# Reading a minibinder interface on an HxlR-type protein

The target is an HTH hxlR-type domain-containing protein from the Bacteroidota/Chlorobiota group: MNKYQLNGAIYYCPVDLTLSVIGGRWQGLVIWTLRNEAKRFNEIKRSLVTINDKMLSQTLKKLVGQEILNRKSYNSIPPKVEYSLSERGKELLPVFELMQNWGEENNVEHSSR

The starting design is a 63-residue minibinder with three helices: DDEDAFEDRFFEDLFPMILRILLNGGGSADAQDDARLLASFARQYPEEFRRFLRRARRRLRQD

Folding the sequences together gives this model.
């Protein structure tokens, strides 16, 4: 039986491993909003509309710990912190593109005539 | 109004640092970096830091 490991956890199905990264309420949306550029905390929060401060902070910590995001702190005044996709995180973007395509084709608003 | 916009920018940059320290603990290397930066700001801009803390406390109650 094959074992697949990420961030100290063991999976026996690679899809389950992928879901551990993208399957939570907010993880996939955070990854998607960072697809084109690095963003600060409040820029990410504004993009996701209904996420609260606690949930966003916890989601970012998880994704950084999984090495899906990079967190960079600049020594400026005022200090600046940005989040960006890691190289591993960027490898997820084609998956999100397929998810977006399916969502666009399988909703009531798209098929309205 | 120029001073309000300037303080809003300070708040946007500093609030996530305080939040991360409070939620995740101060023991990680990243949290220690954030704490160092906040301490530097507090030393250089004590009045602004005091106003920042009051505003941060209010935002945490709303969320």
């Amino acid at each position: 039986m094959n074992k697949y490991q990420l961030n100290g956890a063991i999976y026996y199905c690679p899809v389950d491993l992928t879901l551990s990264v993208i399957g939570g309420r907010w993880q996939g949306l955070v990854i998607w909003t960072l697809r084109n550029e690095a963003k600060r905390f409040n820029e990410i929060k504004r993009s996701l509309v209904t996420i609260n401060d606690k949930m966003l902070s916890q989601t970012l910590k998880k994704l950084v710990g999984q090495e899906i995001l990079n967190r960079k702190s600049y020594n400026s005044i005022p200090p600046k912190v940005e989040y960006s996709l890691s190289e591993r995180g960027k490898e997820l973007l084609p998956v999100f593109e397929l998810m977006q395509n399916w969502g666009e084709e399988n909703n009531v608003e798209h098929s309205s005539r | 109004d120029d001073e309000d916009a300037f303080e809003d920018r300070f708040f946007e940059d500093l609030f996530p640092m305080i939040l991360r320290i409070l939620l995740n603990g101060g023991g990680s290397a990243d949290a220690q970096d954030d704490a160092r930066l906040l301490a530097s700001f507090a030393r250089q801009y004590p009045e602004e830091f005091r106003r920042f803390l009051r505003r941060a406390r209010r935002r945490l109650r709303q969320d």

The site on the target includes a helical face around F41, N42, D53 and K61, a strand carrying R71, and a nonpolar stretch of loop at I77, P78 and P79. Every structure and effect described here comes from computation, with no experiment behind it. Each step compares a variant with the parent, the best design so far.

## Step 1: Positions 23 and 34

If you mutate L to N at position 23 and D to W at position 34, predicted binding goes down. In the parent, L23 rests against target K54, and D34 forms a salt bridge with target R71. The variant cannot be placed reliably, so losing that packing and charge pair is only a plausible explanation.

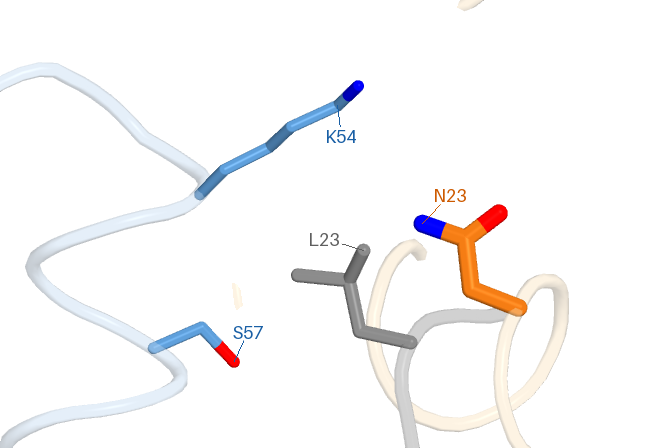
L to N at position 23, overlaid on the parent's pose, with the old side chain gray, the new one orange, and target K54 and S57 blue. Here and below, any dashes link polar atoms that lie close in one sampled model; the discussion ignores those that don't recur across predictions.

## Step 2: Positions 10 and 34

With F to G at position 10 and D to K at position 34, the computed call on binding is unfavorable. The pose is uncertain, but glycine removes the ring that touches target P78 and may loosen the first helix. Lysine would also bring positive charge toward target R71.

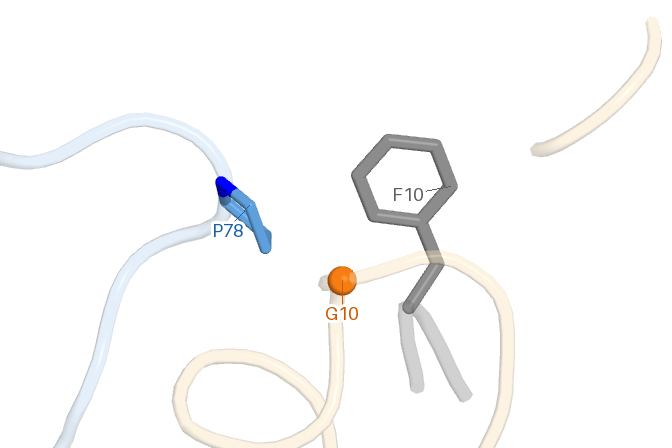
F to G at position 10, overlaid on the parent's pose beside target P78.

## Step 3: Positions 20 and 63

According to the prediction, R to N at position 20 and D to Q at position 63 make the binder far better at holding the target. Binder R20 presses against the similarly charged target R71, while the neutral asparagine only grazes target S57 and R71.

At the binder's tail, D63 sits near another acid, target D53. Glutamine gives up a salt bridge to target K45 but hydrogen bonds to D53's side chain as well as its backbone. Relief of repulsion probably helps, though the mutations' shares cannot be separated. Both carry forward.

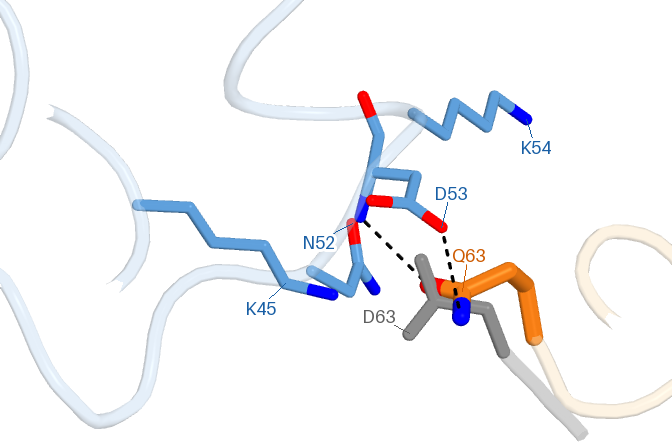
D to Q at position 63, near target K45, N52, D53 and K54.

## Step 4: Positions 19 and 37

By the model's reckoning, L to K at position 19 with L to Y at position 37 gives a far weaker binder than the parent. Binder L19 lies against target F41, D53 and S57, and binder L37 meets target P79. No dependable pose emerges, but added charge at the first spot or bulk at the second could disrupt that fit.

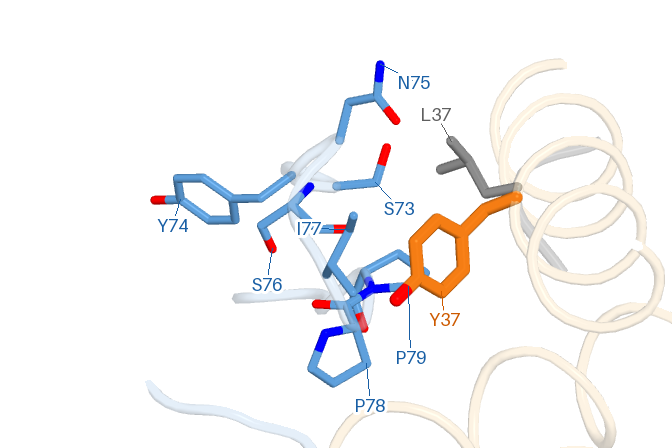
L to Y at position 37, overlaid on the parent's pose beside target S73 through P79.

## Step 5: Positions 15 and 17

The binder bearing F to R at position 15 and M to L at position 17 is predicted to underperform the parent. Where phenylalanine simply touches target D53, arginine forms a salt bridge and also hydrogen bonds to target N42. However, binder R59 loses those same interactions, so the net gain may be small. Leucine keeps methionine's contacts with target P79 and V81 but misses K80.

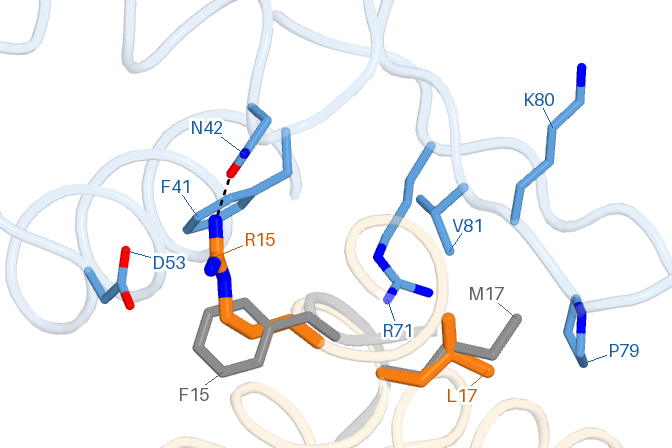
F to R at position 15 and M to L at position 17, with target N42, D53, P79, K80 and V81.

## Step 6: Positions 15 and 24

If you mutate F to R at position 15 and N to E at position 24, modelled binding drops. Arginine again pairs with target D53, and glutamate replaces a backbone hydrogen bond to target K61 with a salt bridge. Meanwhile, binder E12 loses its bridge to target R46, and binder L19 leaves target F41. Those losses may outweigh the new charge pairs.

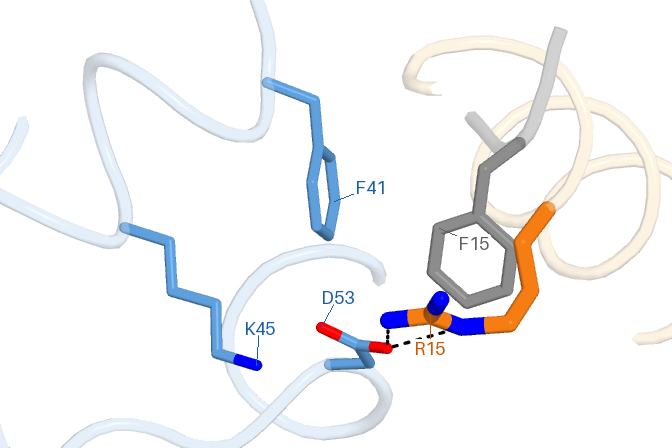
F to R at position 15, near target F41, K45 and D53.

## Step 7: Positions 37 and 59

For L to E at position 37 and R to L at position 59, the predicted effect on binding is strongly unfavorable. Glutamate puts charge where leucine meets the nonpolar target P79. At 59, leucine cannot reproduce arginine's hydrogen bond to target N42 or salt bridge to D53. Either could matter, but the variant's pose is unreliable.

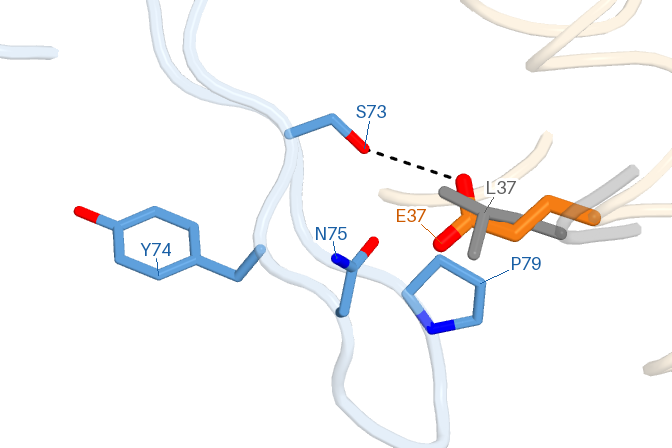
L to E at position 37, near target S73, Y74, N75 and P79.

## Step 8: Positions 15 and 17

According to the prediction, F to K at position 15 and M to A at position 17 make the binder worse at holding the target. Lysine gains a salt bridge to target D53, but the short alanine loses methionine's packing against target P79, K80 and V81. Binder L14 and L19 also lose contacts, suggesting a less snug first helix.

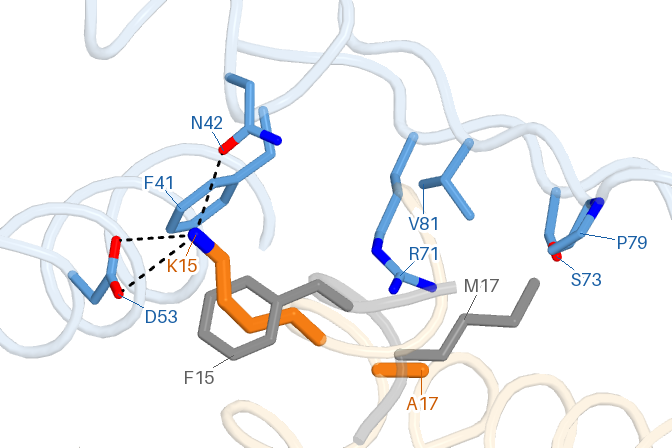
F to K at position 15 and M to A at position 17, with target F41, D53, P79 and V81.

## Step 9: Positions 23 and 37

By the model's reckoning, the variant with L to K at position 23 and L to G at position 37 binds more weakly than the parent. The leucines sit against target K54 and P79, respectively, and their replacements only brush those residues. Lysine is probably a poor match for a positively charged neighborhood, and glycine has no side chain to pack.

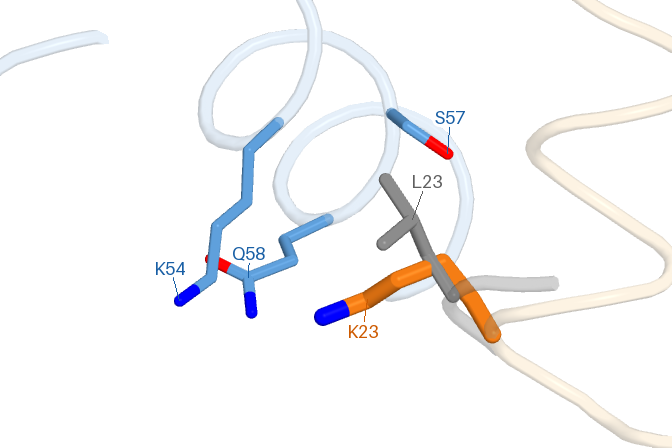
L to K at position 23, near target K54, S57 and Q58.

## Step 10: Positions 24 and 33

The binder bearing N to D at position 24 and D to E at position 33 is predicted to outperform the parent. Aspartate keeps asparagine's size and its packing against target K61, while exchanging a backbone hydrogen bond for a salt bridge. Position 33 goes from no stable contact to a light touch on target S73. The charge pair looks the likelier cause, though it is not tested alone. Both mutations join the parent.

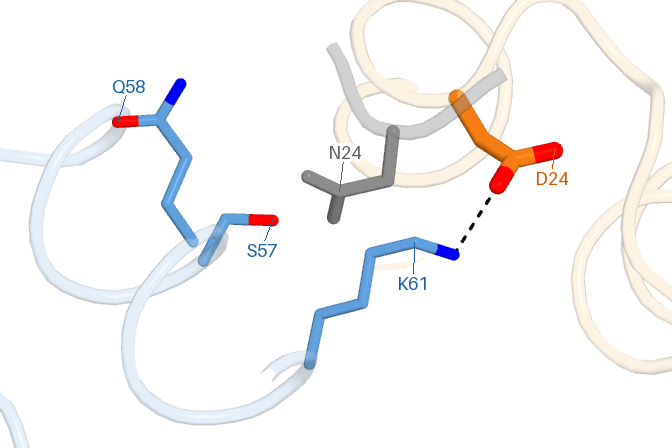
N to D at position 24, near target S57, Q58 and K61.

## Step 11: Positions 14 and 44

If you mutate L to Y at position 14 and Q to M at position 44, binding is expected to fall. Tyrosine reaches target P78 as well as P79, and methionine settles against target I77, which glutamine only skims. The cost may lie elsewhere: binder D13, M17 and L37 lose contact with target K80, V81 and N75, respectively.

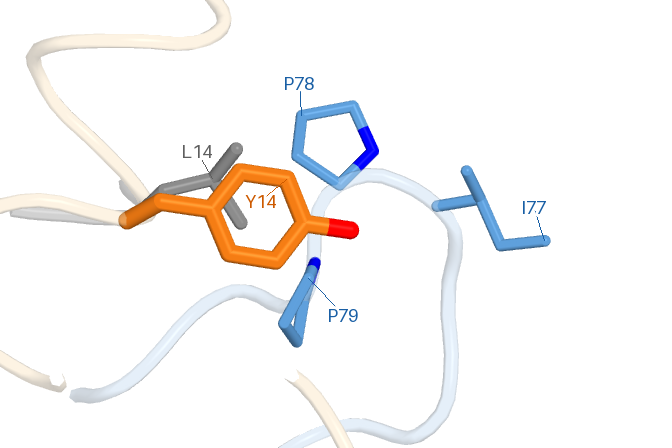
L to Y at position 14, beside target I77, P78 and P79.

## Step 12: Positions 10 and 15

With F to V at position 10 and F to K at position 15, the computed call on binding is favorable. The smaller valine still meets target P78, and binder F6 now lies against target I77 and P78. Lysine keeps the contact with target D53 and adds a salt bridge to it, a hydrogen bond to N42 and packing against F41, despite the nearby target K45.

The same lysine appears in the weaker variant of step 8, so context seems to matter, perhaps including binder M17. This variant becomes the parent.

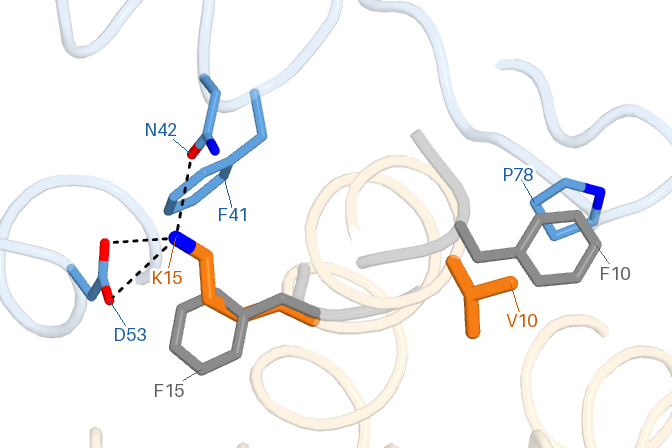
F to V at position 10 and F to K at position 15, with target F41, N42, D53 and P78.

## Step 13: Positions 19 and 37

According to the prediction, L to K at position 19 and L to M at position 37 make the binder far worse at holding the target. There is no trustworthy pose to inspect. Methionine is a fairly mild replacement beside target N75 and P79, so suspicion falls on the lysine, shared with step 4, which replaces a nonpolar contact with target F41.

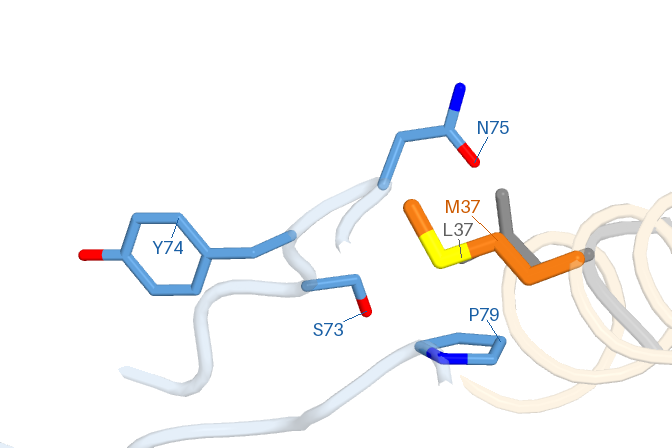
L to M at position 37, near target S73, Y74, N75 and P79.

## Step 14: Positions 23 and 37

By the model's reckoning, L to S at position 23 with L to S at position 37 gives a much weaker binder than the parent. Binder L23 now spans target S57, Q58 and K61, whereas serine hardly reaches K61. At 37, serine keeps target P79 but loses N75. Small polar side chains seem unable to cover the surface these leucines do.

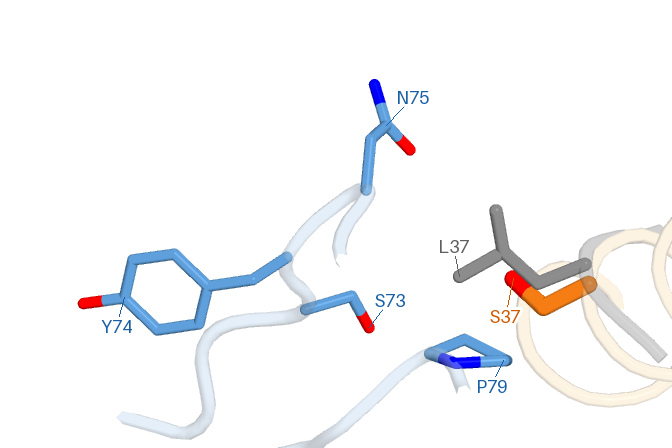
L to S at position 37, near target S73, Y74, N75 and P79.

## Step 15: Positions 6 and 23

The binder bearing F to L at position 6 and L to D at position 23 is predicted to fall far short of the parent. Leucine loses the ring's hold on target I77 and P78. Aspartate trades broad packing for a salt bridge to target K61, while binder N20 and S28 lose their hydrogen bonds to that lysine. With binder D24 already there, another acid may add little.

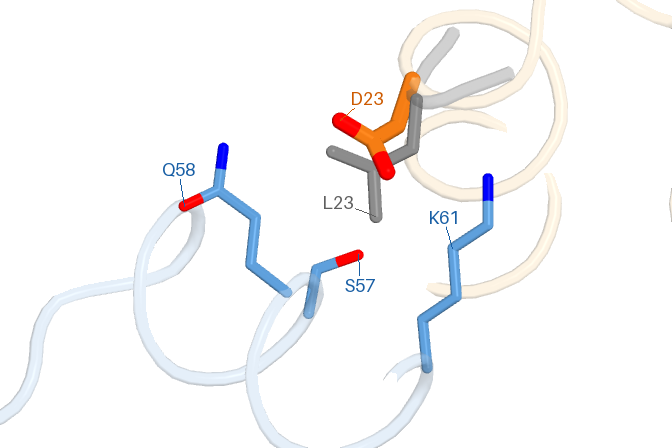
L to D at position 23, near target S57, Q58 and K61.

## Step 16: Positions 9 and 63

If you mutate R to D at position 9 and Q to R at position 63, predicted binding falls sharply. Binder R9 leans on target P78, and binder Q63 hydrogen bonds to target D53, but neither replacement makes a lasting contact. Binder F6 also leaves the target's loop, so the grip appears to loosen in two separate regions.

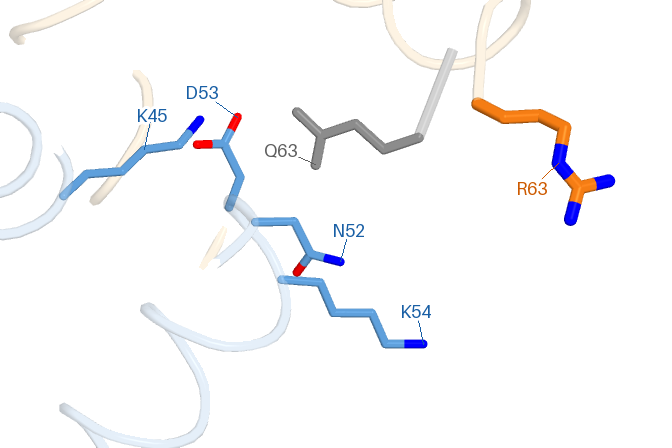
Q to R at position 63, near target K45, N52, D53 and K54.

## Step 17: Positions 9 and 15

For R to W at position 9 and K to H at position 15, the modelled effect on binding is strongly unfavorable. Histidine, shorter and mostly neutral, touches target D53 without lysine's salt bridge or its contacts with target F41 and N42. Tryptophan keeps the contact with target P78, but binder F6 and V10 lose theirs, possibly crowded out.

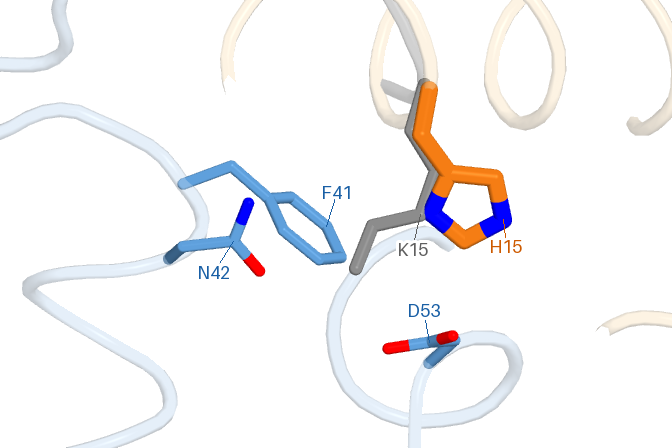
K to H at position 15, near target F41, N42 and D53.

## Step 18: Positions 12 and 45

According to the prediction, E to N at position 12 and Y to W at position 45 weaken the binder's hold on the target. Asparagine stays against target N42 and adds a hydrogen bond, and tryptophan meets target I77 as tyrosine does. These contacts do not explain the decline.

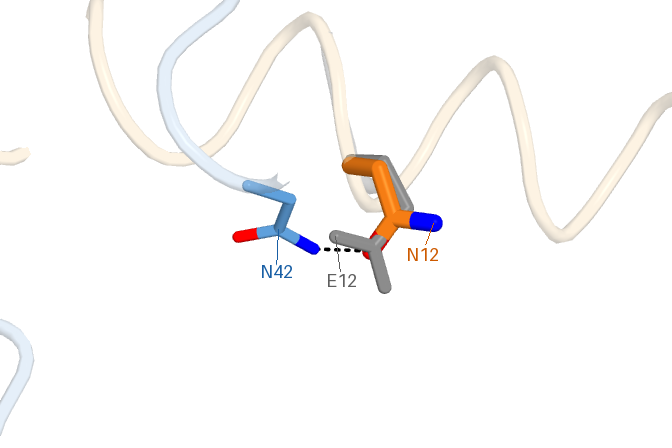
E to N at position 12, beside target N42.

## The best design

The variant from step 12 ranks highest, with a confidently modelled interface and far better predicted binding than the start. It carries the mutations of steps 3, 10 and 12: DDEDAFEDRVFEDLKPMILNILLDGGGSADAQEDARLLASFARQYPEEFRRFLRRARRRLRQQ

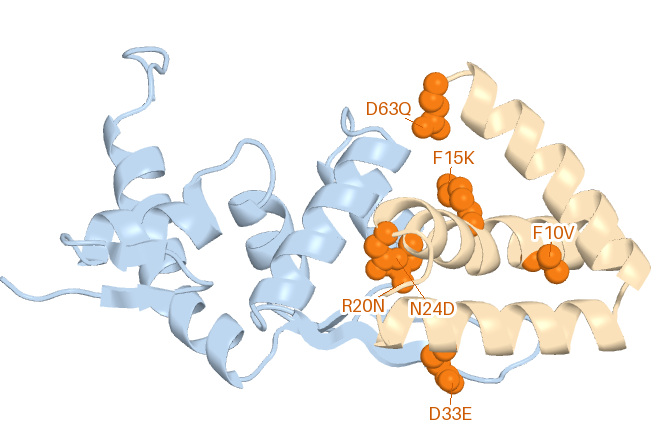
The final complex, with the target pale blue, the binder pale orange, and side chains that differ from the start as orange spheres.

## What this target wants

The predictions favor nonpolar cover for the target's I77, P78 and P79, supplied by binder F6, V10, L14, M17, L37, F41 and Y45. On the target's helical face, they favor leucines at binder positions 19 and 23.

Around that packing, they favor matched polar groups. Target D53 takes a lysine at binder position 15 and a neutral hydrogen bonder at 63. Target K61 and R71 take acids at binder positions 24, 30 and 34, with a neutral asparagine at 20, and target R40 pairs with binder D13.

Because the mutations come in pairs, individual preferences remain inferences. Still, the predictions argue against positive charge at binder positions 19, 20 and 34, either charge at 63, and small or charged residues at 23 and 37. They also caution against gaining a salt bridge at the expense of broad packing.